Researcher: The target is Oxidation resistance protein 1 from Eremothecium gossypii: MDGWRSRFKRLHRTLSVGEEQCTPAIKLNSPDATLQTEACAPEDEGGLPPVQLCGYLSSTRDRLLTAELCAELRPLMPSRIQLYTKWCLLYSLEQHGASLHSLYEHVRPEEPAKARVGYLLIMRDRRGGLFGAYANEPFRPTESRRYSGNGECFLWSADLHPMLRLRAYPYTGLNEFCIYCTSGFLSMGAGSGHYGLWCDEGLVHGVSERSPTFGNDALSREGPRFHIVALEVWRVG

The starting design is a 63-residue minibinder: MKAKLYEYIFYKDGKEIGVKESIMPPNSRSVIFEAIRLAYMRKADEVRIKTYEAEAEKEDFLQ

A model of the two together, with the target as the first chain:
Amino acid sequence: MDGWRSRFKRLHRTLSVGEEQCTPAIKLNSPDATLQTEACAPEDEGGLPPVQLCGYLSSTRDRLLTAELCAELRPLMPSRIQLYTKWCLLYSLEQHGASLHSLYEHVRPEEPAKARVGYLLIMRDRRGGLFGAYANEPFRPTESRRYSGNGECFLWSADLHPMLRLRAYPYTGLNEFCIYCTSGFLSMGAGSGHYGLWCDEGLVHGVSERSPTFGNDALSREGPRFHIVALEVWRVG
Amino acid sequence: MKAKLYEYIFYKDGKEIGVKESIMPPNSRSVIFEAIRLAYMRKADEVRIKTYEAEAEKEDFLQ
């Protein structure tokens, strides 16, 4: 009985001889390193089932995550995470109350060393802007001065009109300051005296400025300081 | 059955420093974004993407 290794070797030989398509070289220390919306061939659609959203109560009125937003965010996640078809709401201001402590409790994994999942942070500011982050580790307070997360993390912002358009800021590699959470704040991205994204203990005020970690612009149209009027945390997986 | 494979080739100062194969990025945006992210993690200054299509034989998927 041939194992999967024999089938895999045969498939690899076929691929080595098969159609080769190359994109132009991507230079990382240039303006082209930012995510570009280049037209690509439709054959890269992947054919994945639609995402099913779980966790909104029927009474929930302010829903930040939509099928359209899922379609924009899903392709930016690690390929292993894109395979998950159920995304589960862990926390929202409307359903669970405005408290960073409550956020940490609802986001806490049931057991350590579980299957690898992703976490999606979504916020709306007072001007109606929609933005947030993707994290490869849960938001968890620490007493140490140690950052968590890896280069799978990214920040994002969305323009909603005339249609949804996403801008994403991938990890730059300039430092490793991806996730840092304390009892007093939650943050992603840091350096040069700035936070890429920062939320206070009450989940009322935030900060977003250019960070070396993600090379992001301020995510909010309110400026470097913004008001949090809605917030959700989702588990992808 | 058809599958898409992607090969990322990472360079530093014109020298190849690594290669990574990935099965199942769902579209070209995910491939480009992943290539950039992986290149930064590997401290590369350039990345190139090769795409292959393969078809597995029917017998390879029988239990």

How does it sit on the target?

Modeller: It has three strands and a helix, but the model cannot place it reliably on the target. All structures and outcomes here are computed rather than measured, with binding judged from modelled interfaces.

Researcher: What about changing the binder's alanine 3 to methionine, alanine 44 to phenylalanine and threonine 51 to tyrosine?

Modeller: Predicted binding is just as poor. These substitutions add bulk to the first strand, a loop and the third strand, but the placement stays uncertain.

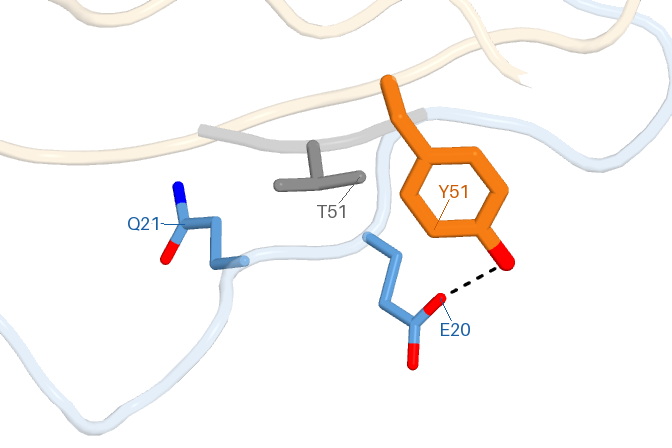
Threonine 51 to tyrosine, with the old side chain gray, the new one orange and the target's Glu20 and Gln21 blue. These views use one predicted model apiece and draw its polar contacts as dashes; a bond that most other predictions lack is treated as absent in the text.

Researcher: And serine 28 to histidine, tyrosine 40 to methionine and methionine 41 to asparagine, all in the helix?

Modeller: By the model, this variant is no more likely to bind. There are still no dependable contacts to interpret.

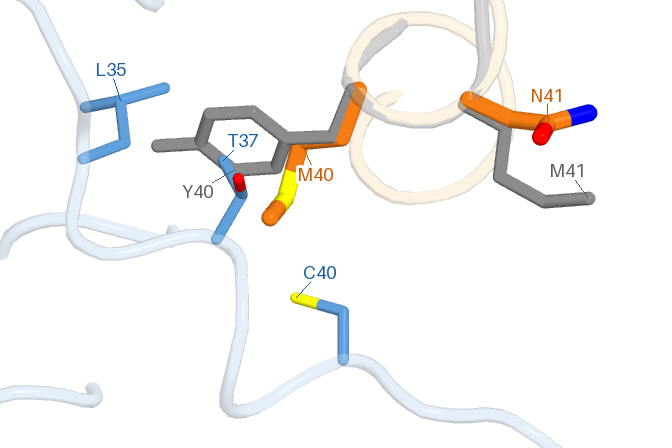
Tyrosine 40 to methionine and methionine 41 to asparagine near the target's Leu35, Thr37 and Cys40, with the old binder overlaid on the new pose.

Researcher: Serine 30 to glutamate, phenylalanine 33 to leucine, tyrosine 40 to arginine and isoleucine 49 to valine?

Modeller: It is predicted to bind equally poorly. Altering the helix and third strand this way leaves the pose unresolved, so the starting design remains the current lead.

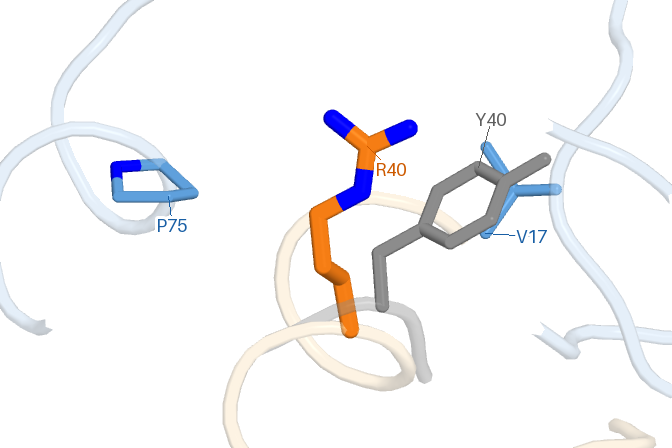
Tyrosine 40 to arginine near the target's Val17 and Pro75, with the old binder overlaid.

Researcher: Tyrosine 40 to lysine, glutamate 53 to aspartate, alanine 54 to isoleucine and glutamine 63 to aspartate?

Modeller: This variant is predicted to bind far better and becomes the current lead. A defined pose appears, with Lys40 on the helix resting against the target's Leu28 and Thr172. In the third strand, Asp53 and Ile54 graze the target around Leu15, while the binder's terminal Asp63 brushes target Arg80. Lysine makes the most substantial contact, but the four substitutions arrive together and none can take sole credit.

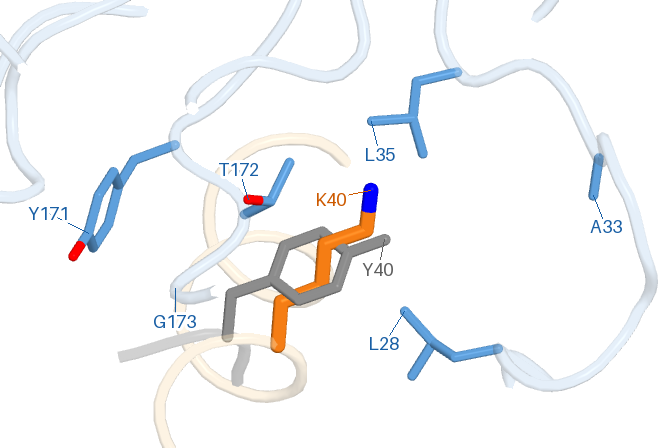
Tyrosine 40 to lysine among the target's Leu28, Ala33, Tyr171 and Thr172.

Researcher: What does asparagine 27 to serine do alone?

Modeller: It is predicted to bind better and is carried forward. In the loop before the helix, asparagine lies against the target's Asp44 and Pro75, whereas serine only skims Pro75. Binder Ile23, Arg29 and Ile32 gain contacts with target Leu11, Pro75 and Leu35 respectively, although Lys40 leaves target Leu28. The smaller side chain may let the surrounding binder settle closer.

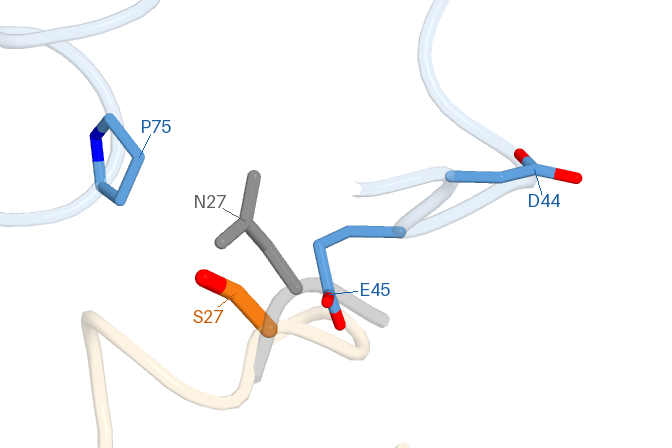
Asparagine 27 to serine beside the target's Asp44, Glu45 and Pro75.

Researcher: Methionine 24 to leucine, arginine 29 to lysine, lysine 40 to tyrosine and phenylalanine 61 to leucine?

Modeller: The model makes this much less likely to bind, and the pose shifts. Lys40 in the current lead hydrogen-bonds to the target backbone at Pro31 and Ala33; tyrosine bonds at Asn29 instead. Leu24 loses methionine's contact with target Ser79, and Leu61 in the tail loses phenylalanine's hold on target Ser79 and Leu83. Lys29 keeps the salt bridge to target Glu72. Any of the losses could contribute.

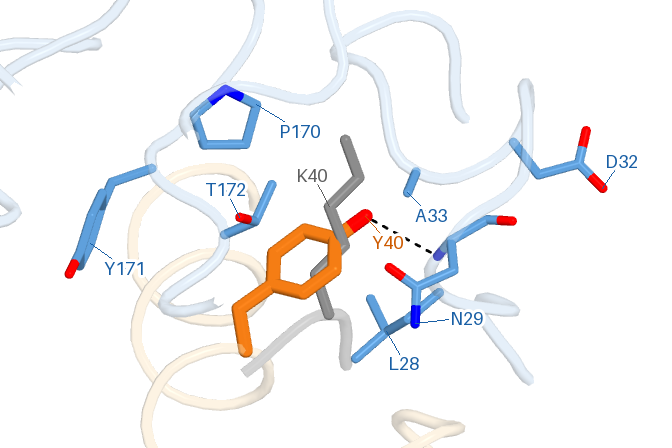
Lysine 40 to tyrosine among the target's Leu28, Asn29, Ala33, Pro170 and Thr172.

Researcher: Valine 19 to isoleucine, arginine 29 to lysine, lysine 40 to tyrosine and methionine 41 to glutamine?

Modeller: Predicted binding is far worse, again with a shifted pose. Tyr40 gives up the same backbone hydrogen bonds, and polar Gln41 loses methionine's contact with the ring of target Tyr171. Lys29 still pairs with target Glu72, while position 19 stays clear of the interface. A weakened grip at the end of the helix is a plausible cause.

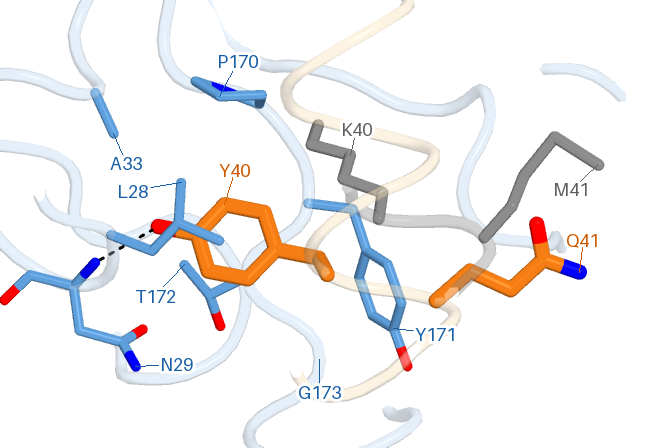
Lysine 40 to tyrosine and methionine 41 to glutamine near the target's Asn29, Tyr171 and Thr172, with the old binder overlaid.

Researcher: Proline 26 to lysine, lysine 40 to valine, aspartate 60 to glutamate and phenylalanine 61 to aspartate?

Modeller: This is predicted to bind much worse. Valine has no amino group to replace lysine's hydrogen bonds. In the tail, position 60 loses its salt bridge to target Arg10, and a charged Asp61 no longer covers target Ser79 and Leu83. The binder moves, and a new hydrogen bond from its Lys26 to target Ser79 apparently cannot compensate.

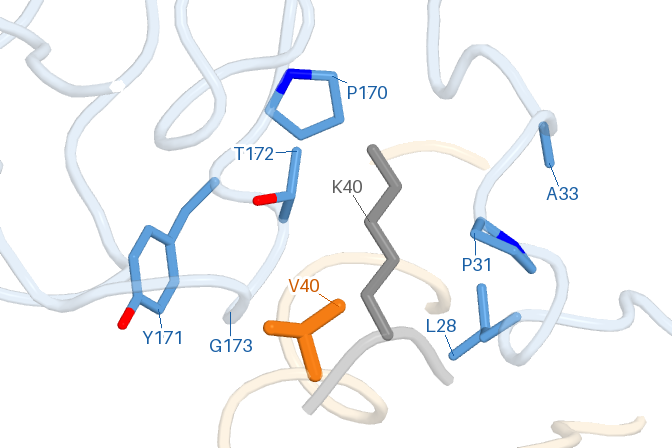
Lysine 40 to valine among the target's Pro31, Ala33, Tyr171 and Thr172.

Researcher: How about lysine 43 to methionine alone?

Modeller: By the model, it is far less likely to bind, and its placement becomes unreliable. Lys43, in the loop after the helix, only grazes target Leu174, so the contacts don't explain such a large effect.

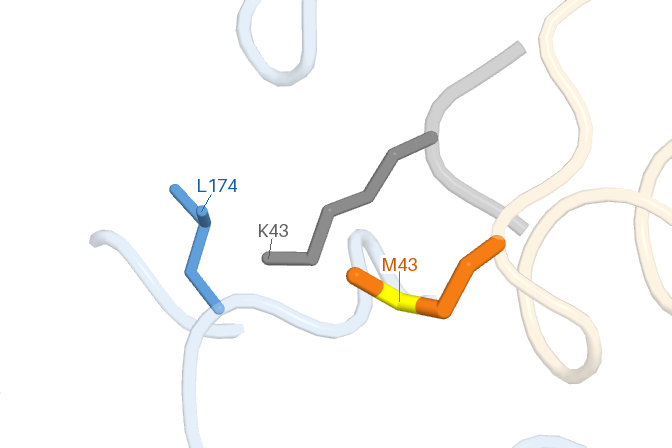
Lysine 43 to methionine beside the target's Leu174.

Researcher: Glutamate 21 to alanine, serine 22 to methionine and phenylalanine 61 to tyrosine?

Modeller: It is predicted to bind far worse, with no settled pose. In the current lead, second-strand Glu21 brushes target Phe8 and Ser22 makes no lasting contact. An added hydroxyl at 61 may fit poorly beside target Leu83, but that substitution isn't isolated.

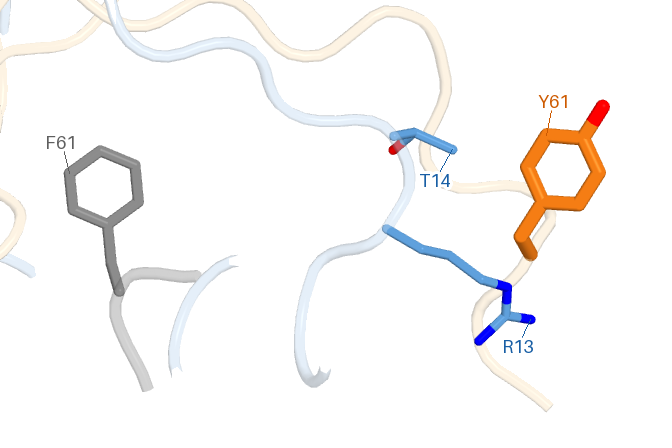
Phenylalanine 61 to tyrosine near the target's Arg13 and Thr14, with the old binder overlaid.

Researcher: Glutamate 21 to alanine, methionine 41 to glutamine and lysine 58 to leucine?

Modeller: The model finds binding much less likely and cannot position this variant. Of the three original residues, only Met41 has a firm contact, with target Tyr171. Losing it may matter, though Ala21 is also shared with the previous variant.

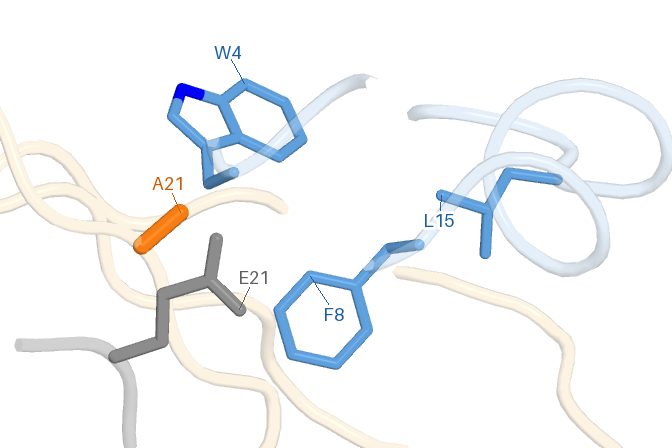
Glutamate 21 to alanine near the target's Trp4, Phe8 and Leu15.

Researcher: Methionine 24 to serine, arginine 29 to isoleucine and aspartate 60 to glutamate?

Modeller: Predicted binding is much worse, and the pose is uncertain. Arg29 forms a salt bridge with target Glu72 and a hydrogen bond to the backbone of target Ala71, and isoleucine's side chain can do neither. The other substitutions may also disturb contacts with the target's Ser79, Arg7 and Arg10.

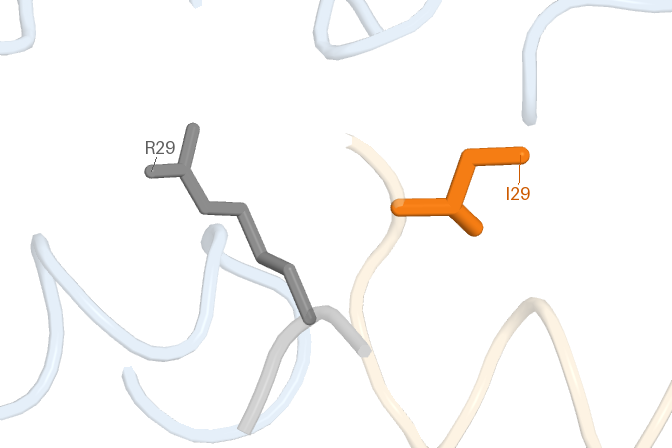
Arginine 29 to isoleucine, with the old binder overlaid and no target residue near enough to draw.

Researcher: Serine 28 to arginine, glutamate 46 to phenylalanine and isoleucine 49 to glutamate?

Modeller: This variant is far less likely to bind, by the model, and has no trustworthy placement. In the current lead, Ser28 hardly reaches the target, but Glu46 lies against target Ala25 and Lys27, and Ile49 against target Thr23. Removing an acid beside lysine and replacing a hydrophobic residue with a charged one could both unsettle the third strand.

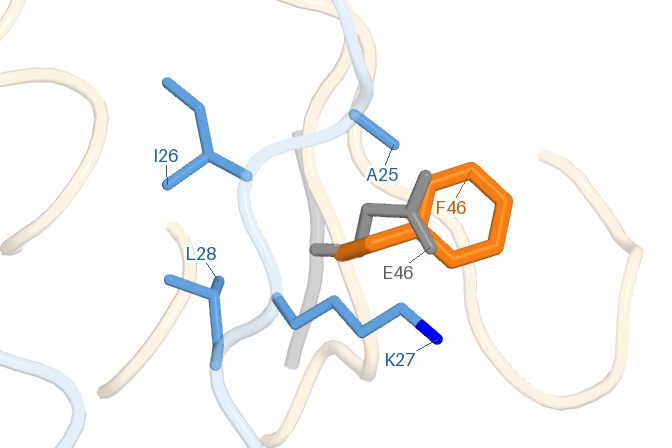
Glutamate 46 to phenylalanine near the target's Ala25, Ile26, Lys27 and Leu28, with the old binder overlaid.

Researcher: Serine 27 back to asparagine, with arginine 29 to lysine and isoleucine 32 to valine?

Modeller: It is predicted to bind far worse. Asn27 meets target Pro75, Lys29 retains the salt bridge to target Glu72, and the shorter Val32 still reaches target Leu35. Binder Ser30, however, loses its hydrogen bonds to the target's Pro75 backbone and Gln82, suggesting a less well seated helix.

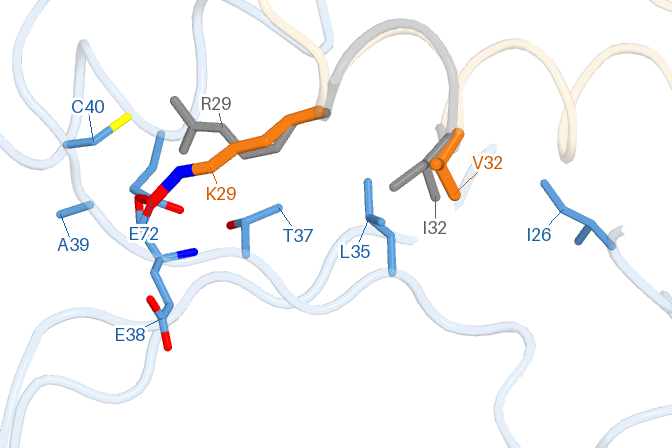
Arginine 29 to lysine and isoleucine 32 to valine among the target's Ile26, Leu35, Thr37 and Glu72.

Researcher: Proline 25 to leucine, with serine 27 to asparagine and arginine 29 to lysine?

Modeller: This is predicted to bind better, and all three substitutions enter the current lead. Pro25 in the loop contacts the target's Leu48, Ser79 and Gln82; leucine lies against Gln82 and the hydrophobic Leu83. Asn27 rests on target Pro75, Lys29 pairs with target Glu72, and binder Ile36 gains contact with target Leu35. The previous variant also has Asn27 and Lys29, so the difference lies in gaining Leu25, keeping Ile32, or both.

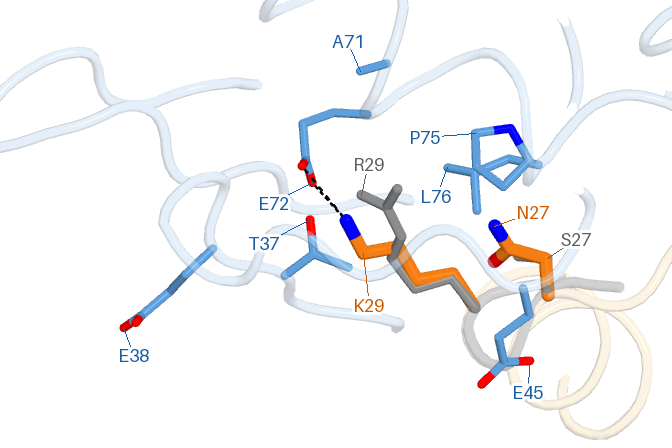
Arginine 29 to lysine and serine 27 to asparagine among the target's Thr37, Glu72 and Pro75.

Researcher: What about phenylalanine 33 to asparagine?

Modeller: The model makes it far less likely to bind. Phe33 projects from the helix into a largely hydrophobic pocket formed by the target's Leu35, Leu76, Phe154, Ala168, Tyr169 and Pro170. Asparagine keeps Pro170 and hydrogen-bonds to target Gln36, but is probably too small and polar to fill the pocket. The pose shifts, and the salt bridge to target Glu72 breaks.

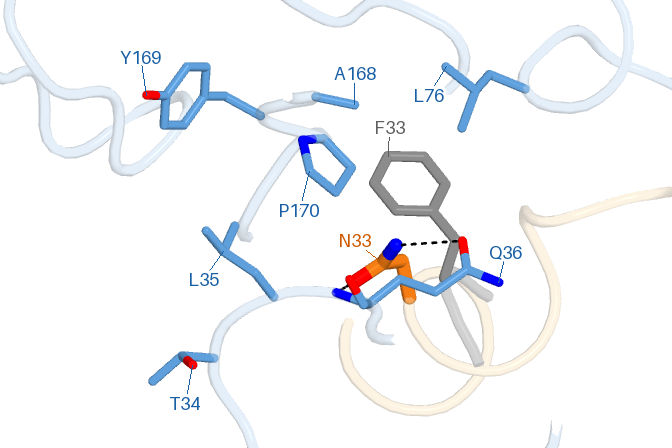
Phenylalanine 33 to asparagine among the target's Leu35, Gln36, Leu76 and Pro170.

Researcher: Glutamate 7 to glycine, lysine 29 to threonine, arginine 37 to tryptophan and phenylalanine 61 to isoleucine?

Modeller: Predicted binding is much worse, with no clear pose. Threonine cannot form the salt bridge to target Glu72, tryptophan adds bulk where Arg37 meets target Pro170, and isoleucine removes the ring beside target Leu83. Glu7 only skims target Trp4, though glycine could loosen the first strand. These effects can't be separated.

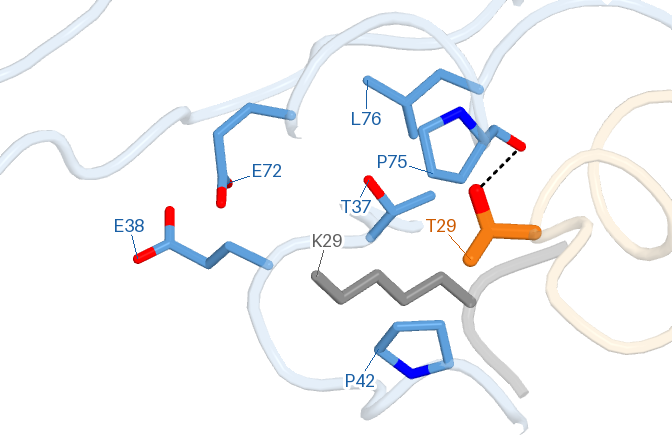
Lysine 29 to threonine near the target's Thr37, Glu72 and Pro75.

Researcher: Serine 28 to tyrosine, isoleucine 49 to valine, glutamate 55 to leucine and phenylalanine 61 to leucine?

Modeller: It is predicted to bind far worse. Tyr28 gains a hydrogen bond to the target backbone at Thr37, Leu55 gains contacts along target Ser16 to Gly18, and Val49 stays beside target Thr23. But Leu61 lets go of target Ser79 and Leu83, and binder Leu25 leaves target Gln82 and Leu83. Uncovering that patch may outweigh the gains.

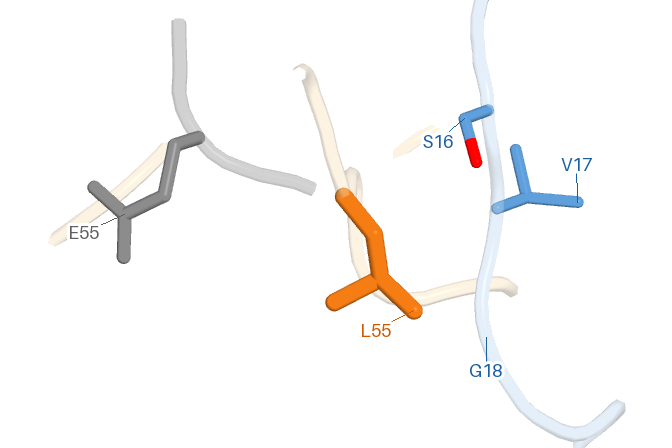
Glutamate 55 to leucine beside the target's Ser16, Val17 and Gly18, with the old binder overlaid.

Researcher: Which design comes out best overall?

Modeller: The variant that introduces Leu25, which is predicted to bind far better than the start. It also carries Lys29, Lys40, Asp53, Ile54 and Asp63, with position 27 back to asparagine: MKAKLYEYIFYKDGKEIGVKESIMLPNSKSVIFEAIRLAKMRKADEVRIKTYDIEAEKEDFLD

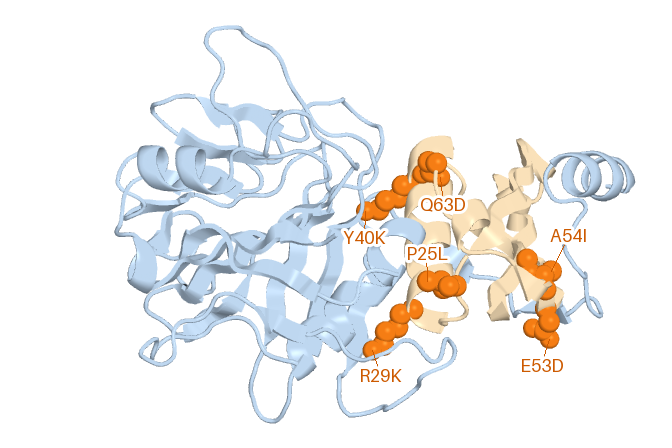
The final complex, with the target pale blue, the binder pale orange and side chains that differ from the start as orange spheres.

Researcher: What does this target want from a binder?

Modeller: The predictions favor a helix with a large hydrophobic side chain at 33, where phenylalanine fills the target's pocket, flanked by Ile32 and Ile36 against target Leu35. They favor a positive residue at 29 facing target Glu72, lysine at 40 bonding to the target backbone, and methionine at 41 against target Tyr171. Binder Ser30 adds hydrogen bonds, the third strand pairs backbone to backbone with the target between Gly18 and Leu28, and binder Leu25 and Phe61 cover target Leu83.

The clearest things to avoid are asparagine at 33 and methionine at 43, each of which sharply lowers predicted binding alone. Every variant replacing Lys40 or Phe61, or removing the charge at 29, also fares much worse, though always alongside other substitutions. The predictions favor preserving these contacts over trading them for new ones elsewhere.